The surface covered by this nanobody is a patch of strand, loop and helix, partly nonpolar and partly acidic, on a PqqD family protein from an Oscillospiraceae bacterium. All structures here are computed, and every effect comes from comparing predicted interfaces rather than from measurement.

Target sequence: MRRKHMKRNENYILRQVADEYILVPLTSDFDFNGIIALNEVGKEIYDLLPQVASQEELIERLYATFDAPREEITADAEGFLAALREEKILLD

Starting nanobody: EVQLVESGGGLVQAGGSLGLSCSASGLTTDPRDMGWYRQAPGKQREFVARIVNSVFLLYADTVKGRFTISRDNAKNTVYLQMNSLKPEDTAVYYCSSKTRSGIEYWGQGTLVTVSS

Here is the predicted structure of the unmutated complex.
């Protein structure tokens, strides 16, 4: 049985520019008129998304990686995912 | 009482650089989002940049490649580094902060004037 993973919009590709990672749309069909970028930490989280089946699994991975209180990691993950959904970068 | 205080505005020549900061006080929890808008005389307020959760960065097309937003989580302070400034960047710059509950706060603004 194939495990369902969190789904990123494949019409965005990530390109590194200096110290930022730019999410470049492959199509012209998007609502945001501007540029969407991630810093290094955001890129690490973004790379984990296709490896996890749920927000809870993402939080467990982040908690294993970062030396921070679980409440902070949970709040940051929730905010990050909400932003990605608002911009249609995360499609679940 | 929640307060957002902008600083760093001033007069700068075209091609120059200027750094803005915004400190948030009175928040009971860390804000999820902090950002910058600007309003030139006679124009509508427009989005400039926003940082979400200290890692997700949004920029308007008009400032891409020239402006960089960052945040100091320990101080609840957001910064806007403005490079390669143009006269059309002249505006009052407003800081905004959005809590995890969705409540949005605004500062009083700081004036940036870019002269030729």
């Amino acid at each position: 049985m194939r495990r369902k993973h969190m789904k990123r919009n494949e019409n965005y590709i990530l390109r590194q520019v200096a110290d930022e990672y730019i999410l470049v749309p492959l199509t012209s069909d998007f609502d945001f008129n501007g540029i969407i970028a991630l810093n290094e930490v955001g890129k690490e989280i973004y790379d984990l998304l296709p490896q996890v089946a749920s927000q809870e699994e993402l939080i467990e991975r982040l908690y294993a990686t970062f030396d921070a209180p679980r409440e902070e990691i949970t709040a940051d993950a929730e905010g990050f995912l909400a932003a990605l959904r608002e911009e249609k970068i995360l499609l679940d | 009482e929640v307060q957002l205080v902008e600083s760093g505005g001033g007069l700068v020549q075209a091609g120059g650089s200027l750094g803005l900061s915004c400190s948030a006080s009175g928040l009971t929890t860390d804000p999820r989002d902090m950002g910058w808008y600007r309003q030139a005389p006679g124009k509508q307020r427009e989005f400039v940049a926003r940082i979400v959760n200290s890692v997700f960065l949004l920029y308007a097309d008009t400032v891409k490649g020239r402006f960089t937003i960052s945040r100091d989580n320990a101080k609840n302070t957001v910064y806007l580094q403005m490079n390669s400034l143009k006269p059309e960047d002249t505006a009052v710059y407003y800081c905004s902060s959005k809590t995890r509950s969705g409540i949005e706060y605004w500062g009083q603004g700081t004036l940036v004037t870019v002269s030729s």

Numbering runs sequentially along each chain, without an antibody scheme. At the start, binder CDR2 residues V55, L57 and Y59 form backbone hydrogen bonds with target N39, A37 and I35, while binder F56 lies among nonpolar target residues including I36, L38 and F80. Replacements are always in the binder, and each variant is compared with the template, the best design up to that point.

With S54G/L57R in CDR2, the modelled interface deteriorates. S54 had a backbone hydrogen bond to target N39, and L57 lay against target E20 and A37, but the variant cannot be placed reliably. Added flexibility or the new charge could be responsible.

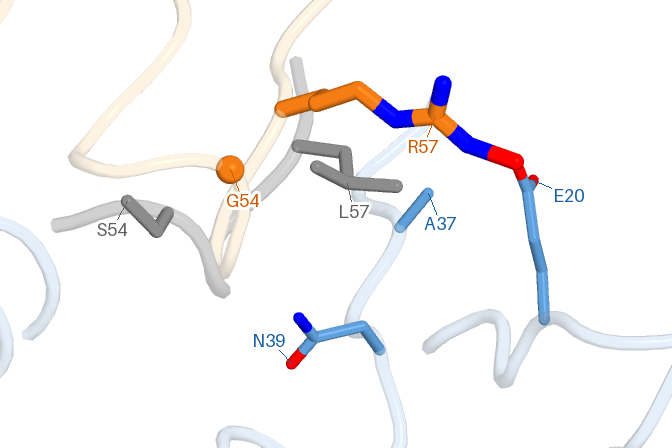
S54G/L57R near target E20, A37 and N39, with old side chains in gray, new ones in orange and target residues in blue. Each close-up shows one of several predicted models, with close polar atoms joined by dashes; the text counts only contacts that most of the models share.

L58M comes out far ahead in the prediction and becomes the template. Methionine touches target F32 and E87 just as leucine did, so its own contacts do not explain the gain. Nearby, binder R50 gains salt bridges to target E86 and E87, although binder D33 nears the like-charged E86 and F56 and Y59 each lose some packing. The unbranched side chain may let the binder settle differently.

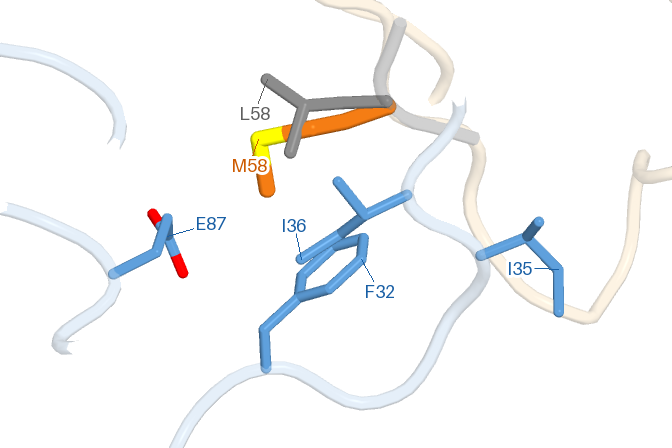
L58M with target F32, I35, I36 and E87.

The predicted effect of L57M is positive, and it is carried forward. The backbone hydrogen bond and packing with target A37 remain, and methionine also reaches target L38. A slender, flexible side chain probably follows this strand more closely.

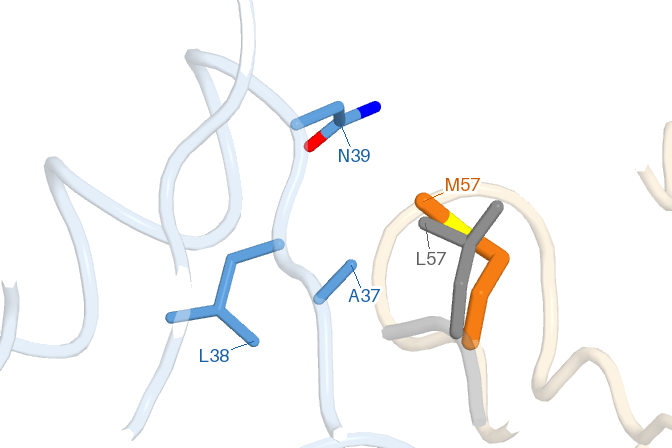
L57M beside target A37, L38 and N39.

F56L leaves the modelled interface about level, and the template is unchanged. Leucine keeps target I36, L38 and F80 but falls short of A83 and L84. Binder M58 picks up target I36, while R50 loses its bridge to target E87. An aromatic ring appears dispensable here.

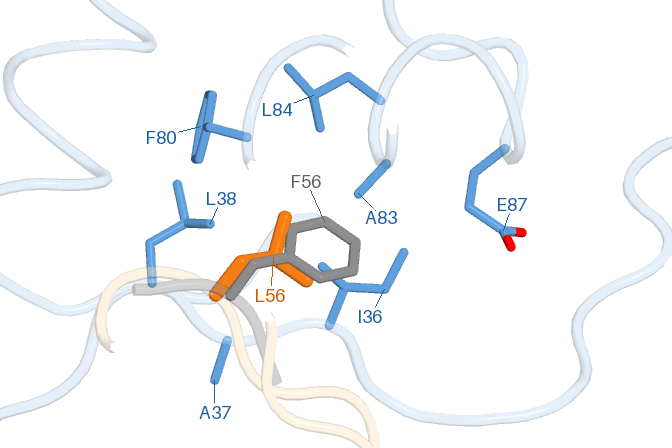
F56L among target I36, L38, F80, A83 and L84.

For R50K the predicted effect is neutral, so arginine stays. The salt bridges to target E86 and E87 give way to a faint contact with E86. Binder R32 now pairs with that glutamate, which may compensate.

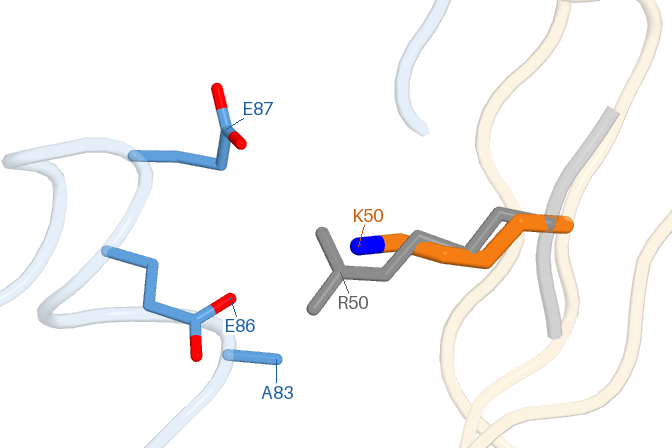
R50K near target E86 and E87.

The modelled interface improves with V52F/N53G/R100K, which becomes the template. F52 covers target G79 and A83 as valine did, with a broader nonpolar face. G53 gives up the asparagine's hydrogen bond to the backbone of target A75, while binder S54 gains a backbone hydrogen bond to target D76. In CDR3, K100 forms a salt bridge with target E78, where arginine had no stable partner. Binder R32 also pairs with target E86, and R50 loses target E87. No single replacement can be credited.

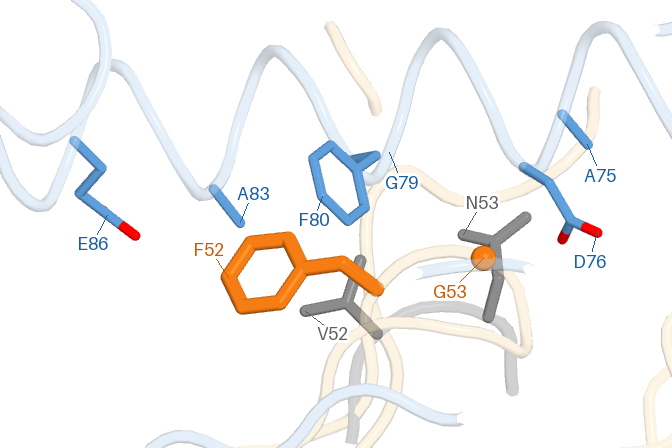
V52F and N53G near target A75, D76, G79 and A83.

G53A/F56A/M58L falls far behind in the prediction. A53 adds contact with target D76, and L58 trades target E87 for I36, but A56 retains only F80 of the nonpolar cluster. Binder F47 leaves target F32, and R50 leaves target E86. Emptying the cluster is a plausible cause, though the variant also undoes the favorable L58M.

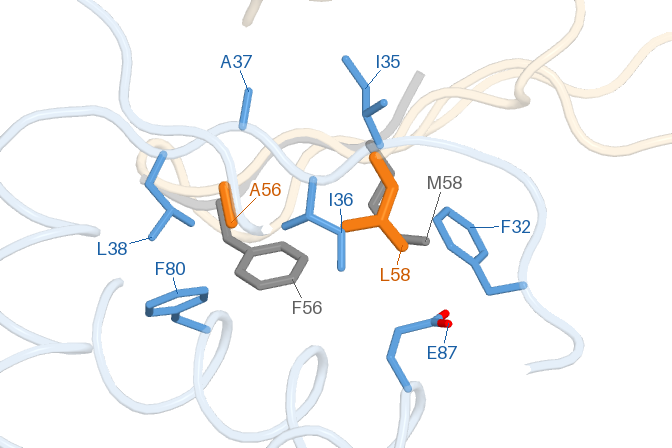
F56A and M58L with target F32, I36, L38, F80 and E87.

In CDR1, D30S/R32L has a positive predicted effect and is kept. L32 gives up the salt bridge to target E86 but rests against target E78 and A82, and S30 only grazes target A75, which the aspartate contacted. Binder N73 now meets A75, and K100 lies closer against target E78. Nonpolar contact may help, as may removing a negative charge beside an acidic helix.

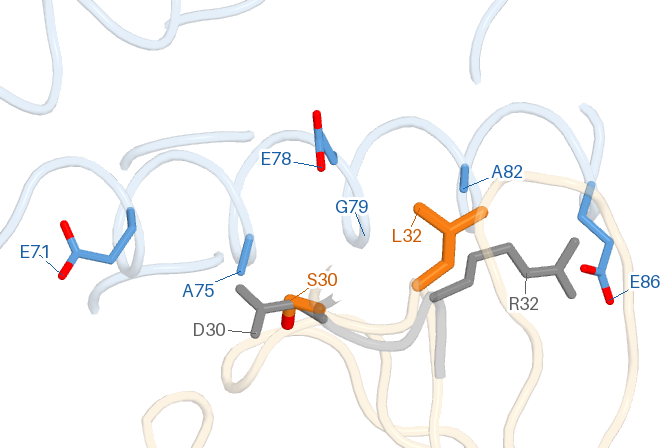
D30S/R32L near target A75, E78, A82 and E86.

S54I makes the modelled interface deteriorate. The backbone hydrogen bonds to target N39 and D76 survive, but isoleucine cannot replace the serine hydroxyl's bond to D76. Binder V55, N73 and K100 also lose packing along that helix. A small polar side chain seems to suit this spot beside a carboxylate.

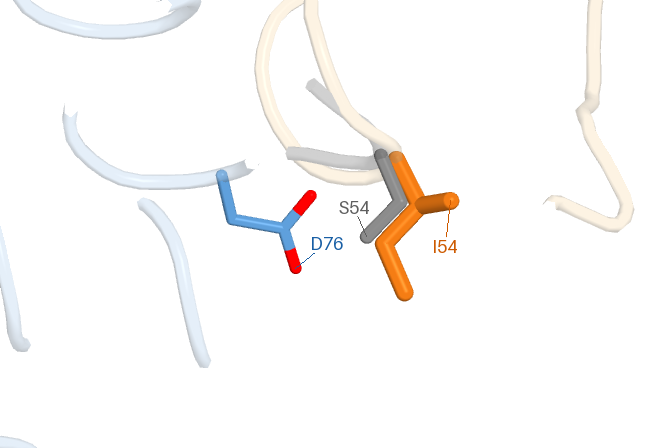
S54I beside target D76.

The predicted effect of F52W/S54Q/F56A is strongly negative. W52 leaves target G79 and reaches I36, F80 and E87, partly occupying the area vacated as A56 shrinks back to F80 alone. Q54 loses the side-chain bond to target D76, and binder R50 loses its salt bridge. Bulk at 52 apparently cannot stand in for bulk at 56 in this combination.

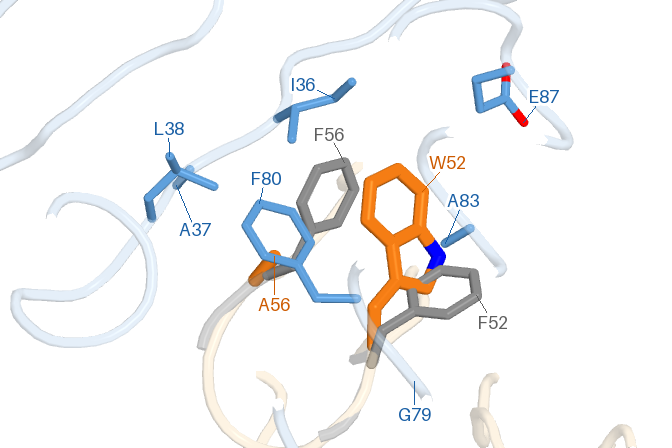
F52W and F56A with target I36, L38, G79, F80 and A83.

L32Q/G53Y/F56Y comes out far behind in the prediction. No dependable binding position emerges, so there are no new contacts to compare. The variant adds polarity where L32 met target E78 and A82, a ring where G53 skimmed the helix, and a hydroxyl in the nonpolar cluster. Any of these could interfere.

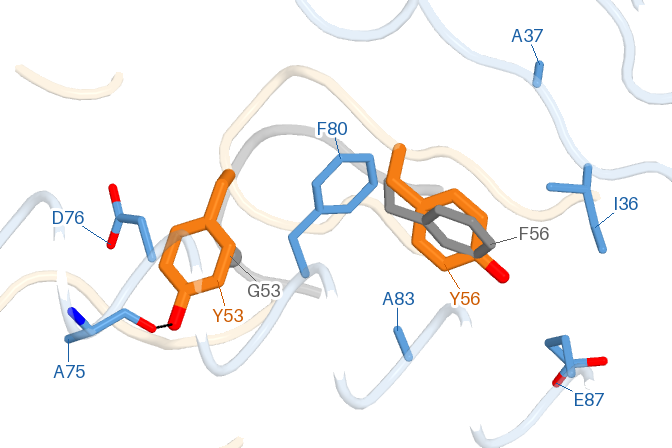
G53Y and F56Y near target I36, A75, D76, F80 and A83.

With L32N/F52Q/Y59L, the modelled interface deteriorates sharply. N32 has no lasting contact, and Q52 keeps target A83 but loses G79. L59 preserves the backbone bond to target I35 and adds packing there. Binder R50 and S54 lose their links to target E86 and D76, suggesting that the polar replacements loosen the helix side of the interface.

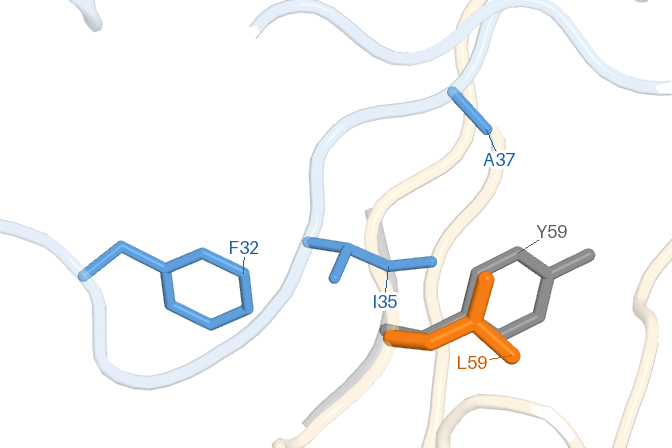
Y59L with target F32, I35 and A37.

R50Y has a negative predicted effect. Arginine formed a salt bridge with target E86, whereas tyrosine finds no steady partner. Given the neutral result for lysine, obtained while R32 was still present, a positive charge in this area probably matters more than arginine itself.

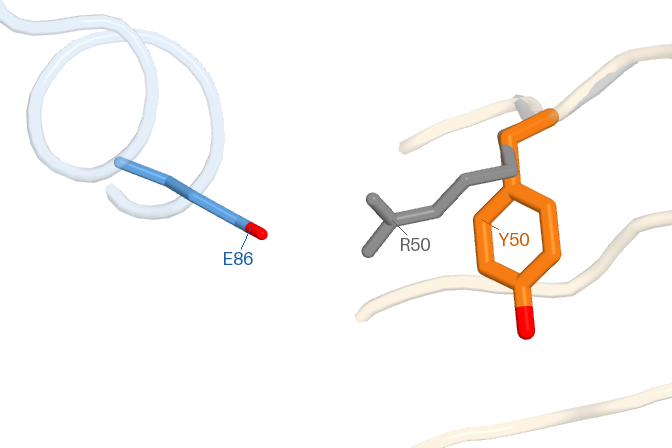
R50Y near target E86.

V55G puts the design far behind in the prediction. Valine fitted among target N39, V41, G42, D76 and F80, with a backbone bond to N39, and the glycine variant has no reliable placement. The branched side chain likely both fills this hollow and steadies the loop.

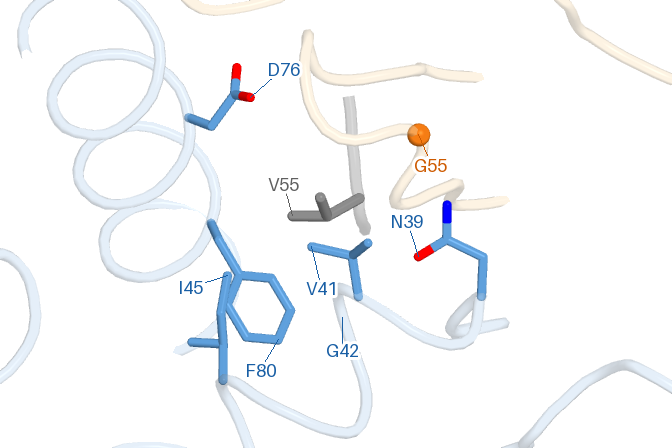
V55G among target N39, V41, G42, D76 and F80.

The modelled interface deteriorates greatly under F52E/G53L. E52 hardly reaches target G79 and A83, and although L53 contacts target D76 and G79, binder L32 and R50 lose their hold on the helix. A carboxylate is probably a poor match for a nonpolar patch ringed by acids, and leucine may add crowding.

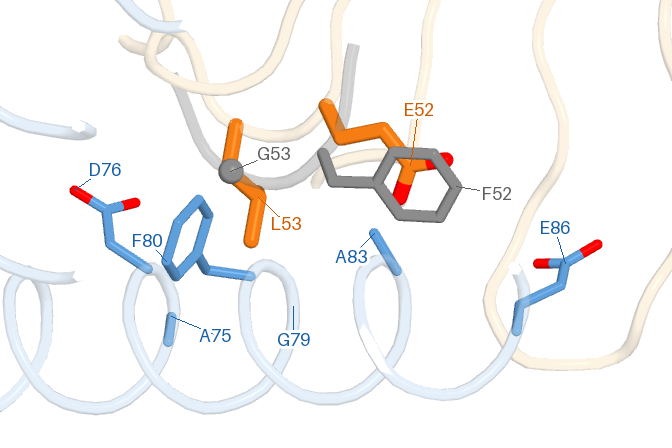
F52E/G53L near target D76, G79, A83 and E86.

For M57W, the predicted effect is large and negative. Tryptophan keeps methionine's contacts with target A37, L38 and N39, backbone bond included. The losses lie elsewhere, as binder L32, F52 and N73 slip from target A82, G79 and A75. The rigid ring may tilt the binder away from the helix.

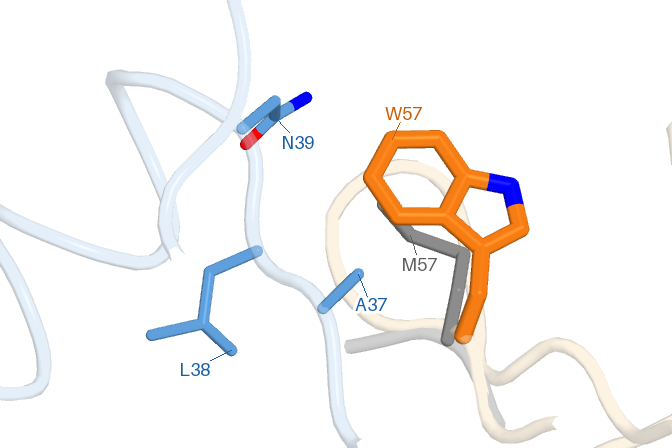
M57W beside target A37, L38 and N39.

F52T/G53N/Y59T comes out behind in the prediction. T52 still touches target G79 and A83, T59 keeps the backbone bond to target I35, and N53 hydrogen bonds to target A75 and D76. However, binder L32 loses target E78 and A82, and S54 loses its backbone bond to D76. The new polar contacts seem not to offset these losses.

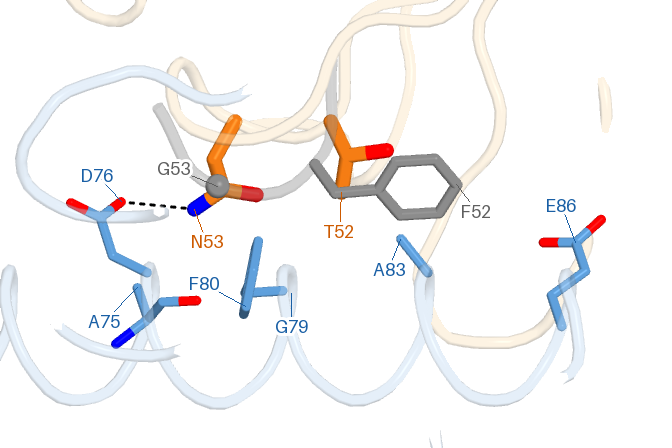
F52T and G53N near target A75, D76, G79 and A83.

The best design overall carries D30S/R32L/V52F/N53G/L57M/L58M/R100K. It comes out far ahead of the start in the prediction, with a confidently modelled interface.

Final nanobody: EVQLVESGGGLVQAGGSLGLSCSASGLTTSPLDMGWYRQAPGKQREFVARIFGSVFMMYADTVKGRFTISRDNAKNTVYLQMNSLKPEDTAVYYCSSKTKSGIEYWGQGTLVTVSS

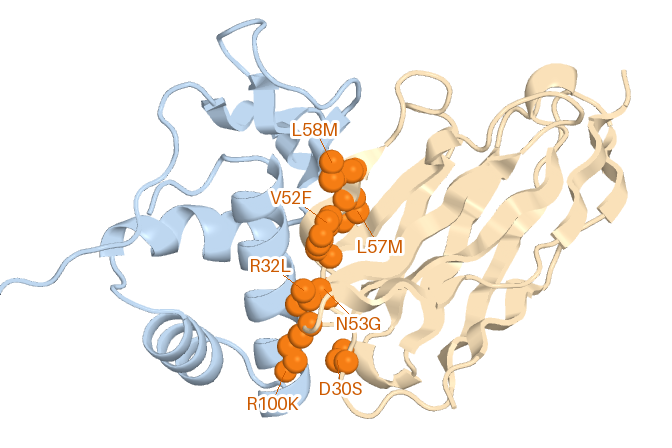
The final complex, with the target in pale blue, the binder in pale orange and side chains that differ from the start as orange spheres.

The predictions favor a binder whose CDR2 backbone pairs with target I35, A37 and N39, with valine at 55 filling the adjoining hollow and phenylalanine or leucine at 56 against target I36, L38 and F80. They prefer flexible methionine at binder 57 and 58, serine at 54 for target D76, and a positive charge around 50 for target E86. Nonpolar F52 and L32 against the helix, compact G53, S30, and K100 facing target E78 are supported only in combination.

The predictions argue against glycine at 55, tryptophan at 57, isoleucine at 54 and tyrosine at 50. Alanine at 56, polar side chains at 52, uncharged polar ones at 32 and bulk at 53 also appear only in variants that fall behind, though always alongside other replacements.